A methionine lies on a strand of the target, a periplasmic protein, in a site that mixes nonpolar and polar side chains from strands and loops. The binder is a 75-residue miniprotein with two helices.

Target sequence: MKHIFLLLLAFTFNAGAASTYTKEQLNDMAAAGKYPEQESPVTKSIEAVSFSECKSSTLNVLNQVSGNYPAKEVVNTGVLYVVKILTNDGVIMVSCSEPDNKKVVTQSSYK

Starting binder: DPRPTPAQRAAAKKLIAAMTRKFERSSEMKRRLRAAMAAQGPGGGTPAQRARFRGLSRRLRRLFPRIKALLRRYF

Structures and outcomes are computed, not measured, and each effect reflects how a predicted interface is rated. Every mutant is compared with the working design, the best so far, which is initially the starting binder.

Problem: What does F to I at position 23, in the binder's first helix, do?

Solution: Computed binding goes down. F23 rests against target V79, L80 and P99, whereas the mutant cannot be placed reliably. The smaller, branched isoleucine may fail to cover the patch that a flat ring spans. F23 stays.

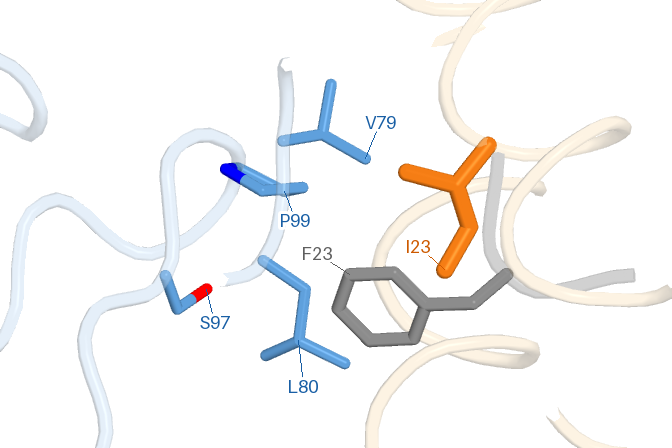
F to I at position 23, with the old side chain gray, the new one orange and target V79, L80, S97 and P99 blue. Dashes in these pictures mark polar contacts in a single prediction; some don't hold up in repeat predictions, and the text doesn't count them.

Problem: How does the binder fare with F to H at position 23 and, in the second helix, L to Q at position 71?

Solution: The pair is predicted to be damaging and is dropped. L71 normally meets target V74, V75 and V82, but no dependable complex emerges here. Both replacements bring polar groups to nonpolar patches, so either could be responsible.

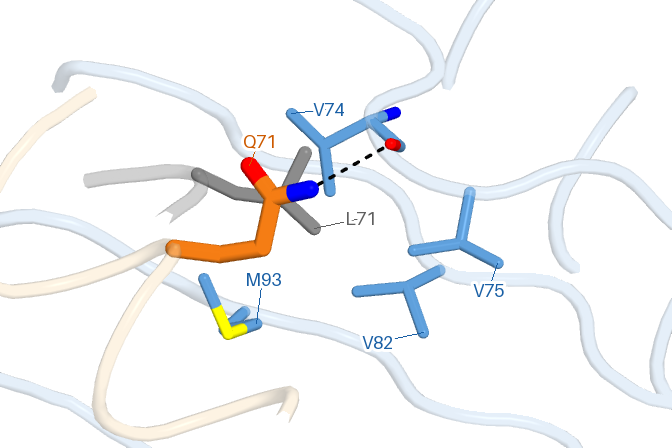
L to Q at position 71, with target V74, V75, V82 and M93.

Problem: What follows from K to L at position 68, in the second helix?

Solution: Computed binding goes up sharply. Lysine only grazes target M93, S95 and V104, while leucine settles against V82, M93 and S95. Binder F64 also gains target C96 and V104, and the backbone of L71 gains a hydrogen bond to target K84. Leucine probably suits this largely nonpolar surface because it has no charge to bury. L68 enters the working design.

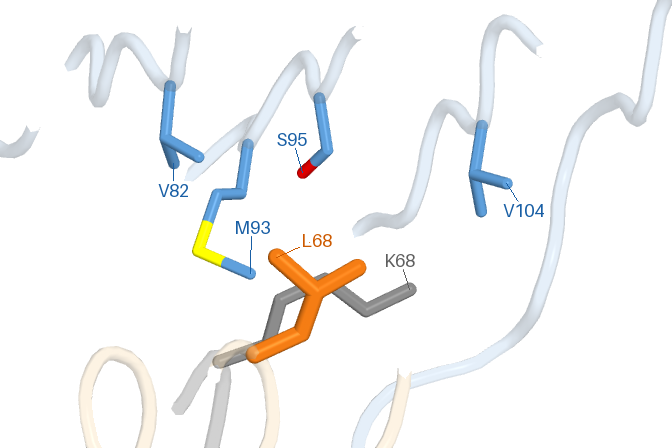
K to L at position 68, with target V82, M93, S95 and V104.

Problem: What about T to V at position 20, in the first helix, with R to M at position 72, in the second?

Solution: This is predicted to be advantageous, and both replacements are kept. T20 only brushes target T77 and L80, whereas V20 leans on target V75. M72 retains arginine's contacts with target P41 and M93 and adds T106, although hydrogen bonds to target K84 and P99 drop out. Better nonpolar packing at either position could explain the gain.

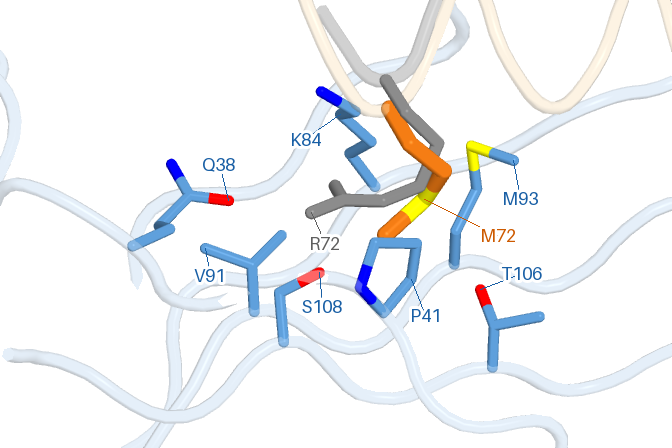
R to M at position 72, with target residues including P41, K84, M93 and T106.

Problem: What happens with E to S at position 24, in the first helix, and F to S at position 64, in the second?

Solution: Computed binding falls steeply, and neither is kept. E24 lies against target T77 and V79, and F64 covers target L80, S95, C96, S97 and V104. The mutant's placement is uncertain. Serines presumably leave much of this surface bare, but the two effects cannot be separated.

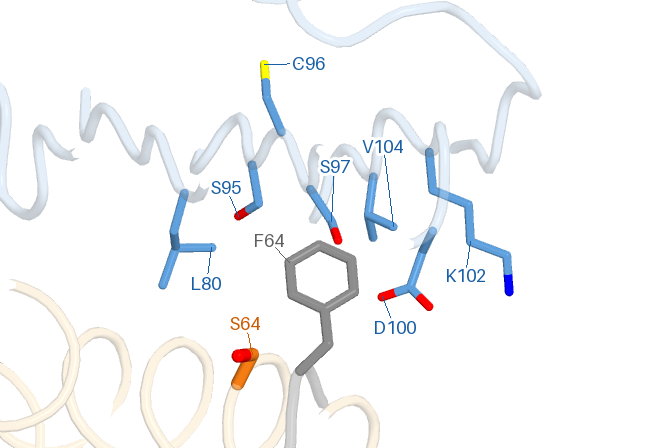
F to S at position 64, overlaid on the working design's pose, with target residues including L80, S95, S97 and V104.

Problem: Does G to R at position 55, in the second helix, change anything?

Solution: It is predicted to be tolerated, with no real gain. Neither residue holds a lasting contact with the target, which probably explains the indifference. The working design keeps glycine.

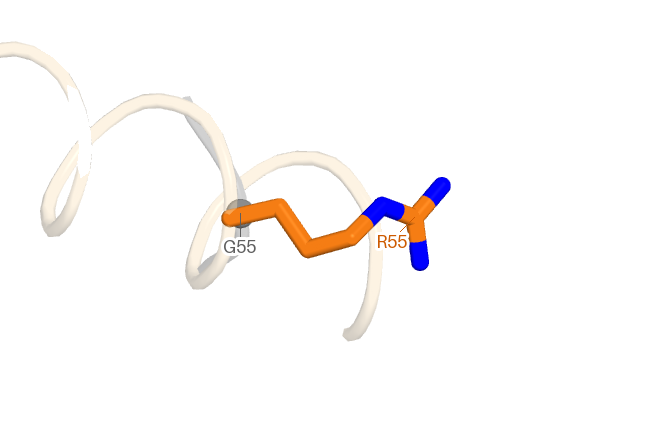
G to R at position 55, with no target residue near enough to draw.

Problem: How do F to L at position 23 and S to V at position 27, both in the first helix, perform?

Solution: They are predicted to be very damaging and are set aside. F23 and S27 both touch target V79, and the mutant finds no convincing arrangement on the target. Loss of the ring, crowding by valine, or both may be the cause.

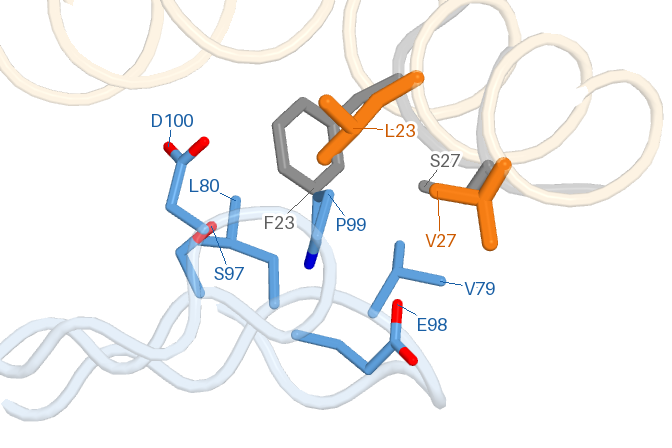
F to L at position 23 and S to V at position 27, with target residues including V79, L80 and P99.

Problem: What comes of P to V at position 65, within the second helix?

Solution: Computed binding stays about level, and proline remains. Removing a proline often helps a helix, but neither residue here engages the target steadily. Elsewhere, binder K30 gains a hydrogen bond to the backbone of target P99, while F64 loses target C96.

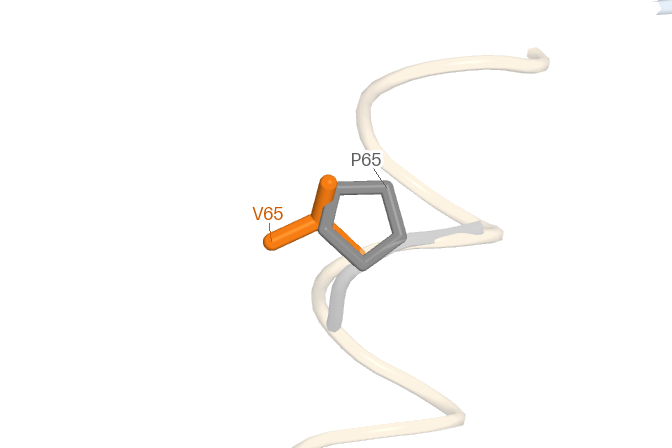
P to V at position 65, with no target residue within drawing range.

Problem: What is the effect of L to D at position 71?

Solution: Computed binding goes far down. Aspartate forms a salt bridge with target K84 and still touches V74, but gives up target V75 and V82. Binder F64 also loses target C96 and S97. The charge pair apparently cannot repay the lost packing against the valines, so L71 stays.

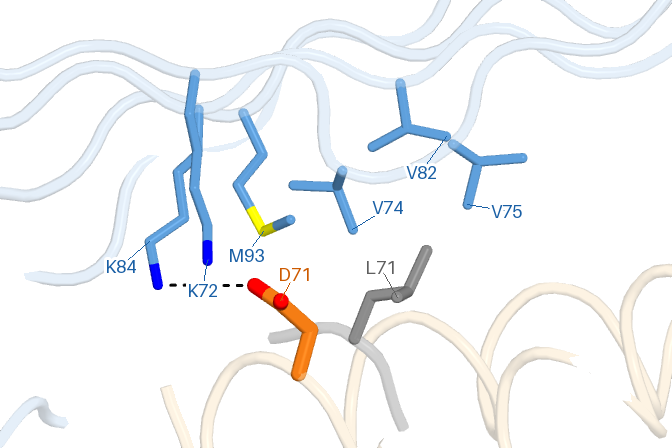
L to D at position 71, with target residues including V74, V75, V82 and K84.

Problem: And L to M at position 71 with M to H at position 72?

Solution: The mutant is predicted to be severely damaging and is rejected. M71 keeps leucine's partners, while H72 still meets target P41 and M93 and hydrogen bonds to T106 and S108. Binder R3 loses its hydrogen bond to the backbone of target Y35, but the contacts do not explain so large a fall.

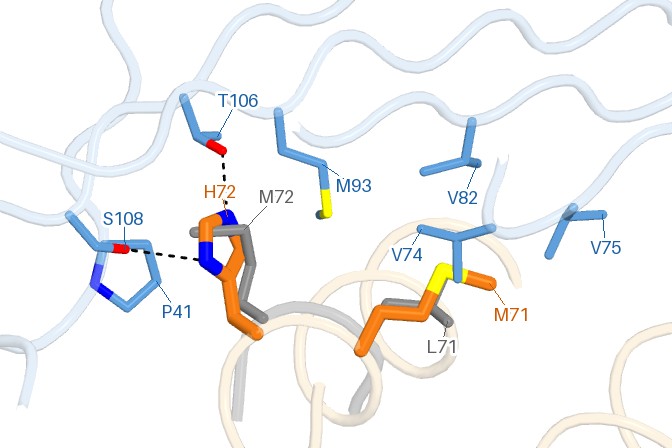
L to M at position 71 and M to H at position 72, with target residues including V74, V82, M93, T106 and S108.

Problem: What results from F to R at position 64 with F to Y at position 75, the binder's last residue?

Solution: Computed binding hardly moves, and neither replacement is adopted. R64 trades the ring's broad packing for a salt bridge with target D100, near the like charge of target K102. Position 75 shifts from target K84 to V74, and its backbone hydrogen bonds to target K72. Gains and losses may roughly cancel.

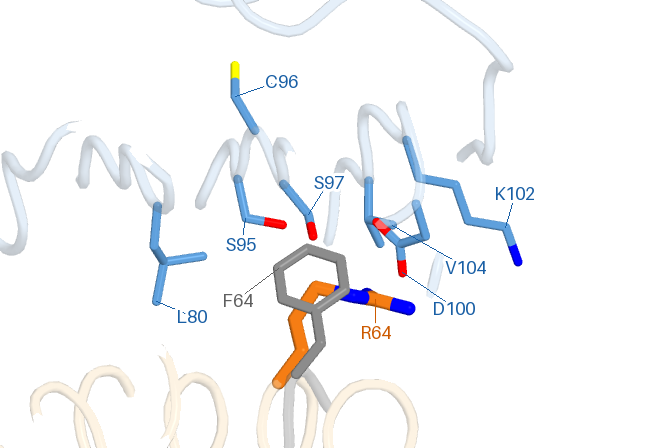
F to R at position 64, with target residues including L80, D100, K102 and V104.

Problem: What do F to W at position 23 and, in the second helix, R to K at position 61 produce?

Solution: Computed binding drops heavily, and both are discarded. F23 fits against target V79, L80 and P99, but the mutant's complex is too uncertain to read. Binder R61 only skims target D100 and lysine preserves its charge, so tryptophan's bulk is the likelier, though unproven, cause.

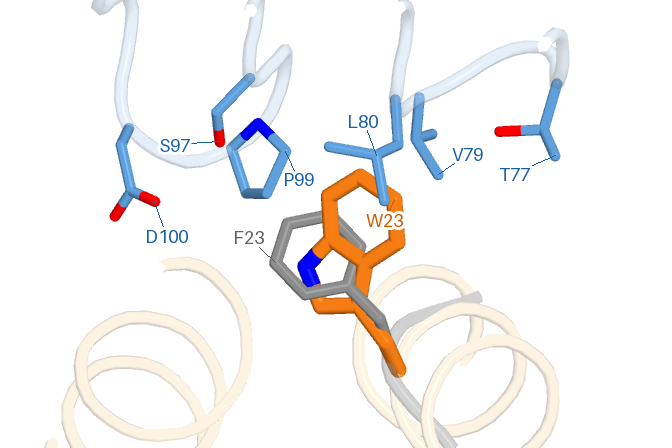
F to W at position 23, overlaid on the working design's pose, with target residues including V79, L80 and P99.

Problem: How does S to A at position 27 combine with F to V at position 75?

Solution: Computed binding goes up, and both join the working design. A27 keeps serine's contact with target V79 and adds P99. Binder V75 leaves target K84 for V74 and makes a backbone hydrogen bond to target K72. Binder M72 meanwhile exchanges target T106 for V91, Q107 and S108. Small, helix-friendly alanine may fit well beside the target loops, though neither replacement is tested alone.

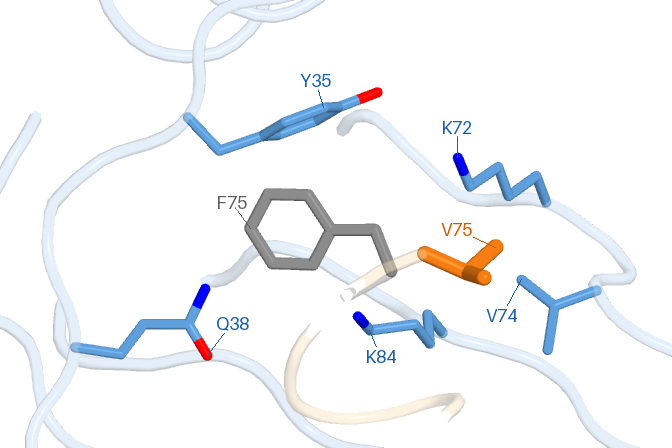
F to V at position 75, with target residues including K72, V74 and K84.

Problem: What does F to K at position 64 do alone?

Solution: It is predicted to be tolerated, but is not carried forward. Like arginine, lysine exchanges the ring's packing for a salt bridge with target D100. This position seems able to use either the strand surface or the nearby charge.

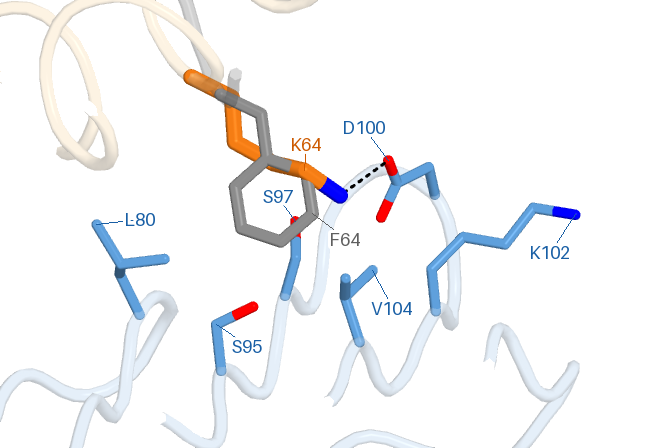
F to K at position 64, with target residues including L80, D100 and K102.

Problem: What about Q to A at position 49, in the second helix, with M to F at position 72?

Solution: Computed binding is essentially unchanged, and the working design stands. Position 49 has no regular partner either way. F72 keeps target P41 and S108 and swaps V91, M93 and Q107 for Q38 and S40, suggesting room for different large nonpolar shapes.

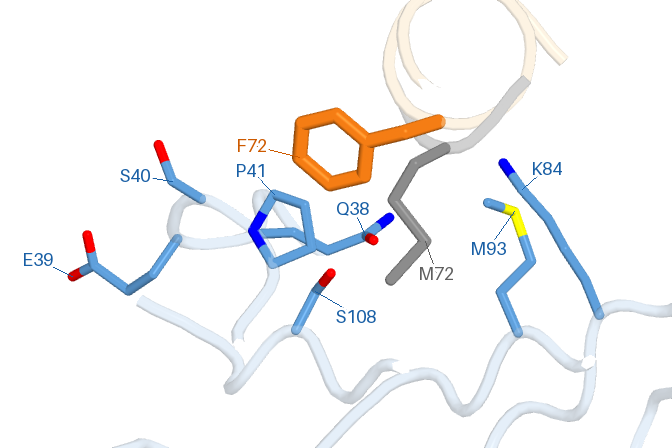
M to F at position 72, with target residues including Q38, S40, P41 and S108.

Problem: How does L to T at position 71 fare with M to Y at position 72?

Solution: Computed binding goes down, so neither is retained. T71 keeps target V74 and adds M93 but loses target V75 and V82. Y72 gains target S40 and loses V91, Q107 and S108. The uncovered valines recall the aspartate mutant, although tyrosine may contribute.

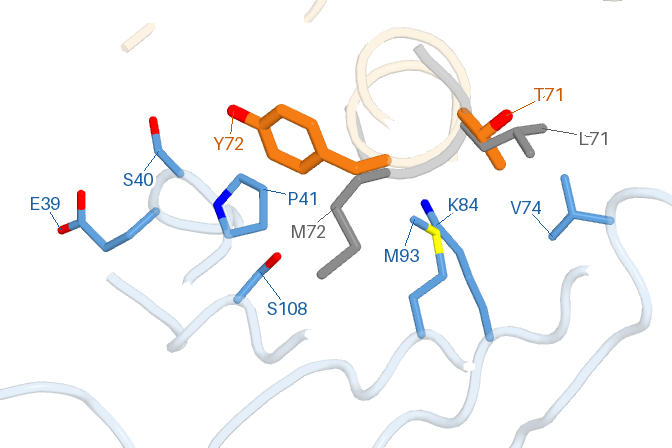
L to T at position 71 and M to Y at position 72, with target residues including S40, P41, V74 and M93.

Problem: What happens with A to K at position 27 and V to Y at position 75?

Solution: The pair is predicted to be highly damaging and is left out. No trustworthy placement emerges. Tyrosine is tolerated at position 75 in an earlier pair, so suspicion falls on the long, charged lysine beside target V79 and P99.

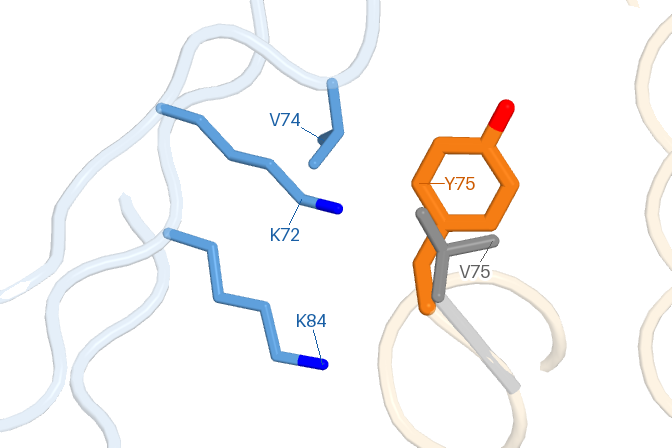
V to Y at position 75, with target K72, V74 and K84.

The best design overall carries T to V at position 20, S to A at position 27, K to L at position 68, R to M at position 72 and F to V at position 75. Its computed binding is far above the start's, and its interface is predicted with confidence.

Final binder: DPRPTPAQRAAAKKLIAAMVRKFERSAEMKRRLRAAMAAQGPGGGTPAQRARFRGLSRRLRRLFPRILALLMRYV

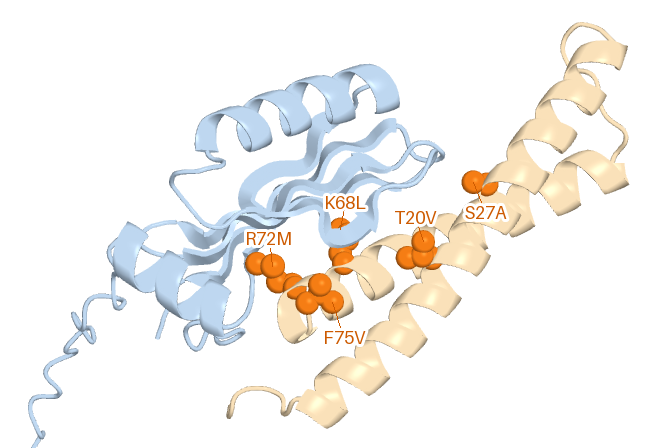
The final complex, with the target pale blue, the binder pale orange and side chains that differ from the start as orange spheres.

The predictions favor a binder that lays nonpolar side chains across the target's strands: leucine at 68 against target M93, S95 and V104, leucine at 71 against target V74, V75 and V82, and methionine or phenylalanine at 72 beside target P41. In the first helix they favor phenylalanine at 23 against target V79, L80 and P99. Valines at 20 and 75 and alanine at 27 are supported only through paired replacements. Position 64 accepts either a phenylalanine ring or a long positive side chain that reaches target D100.

The predictions argue against lysine at 68, aspartate at 71 and giving up F23. Paired replacements also cast doubt on other departures from L71, larger residues at 27, and serines at 24 and 64 together. On this surface, an added salt bridge or hydrogen bond is no guarantee of better computed binding.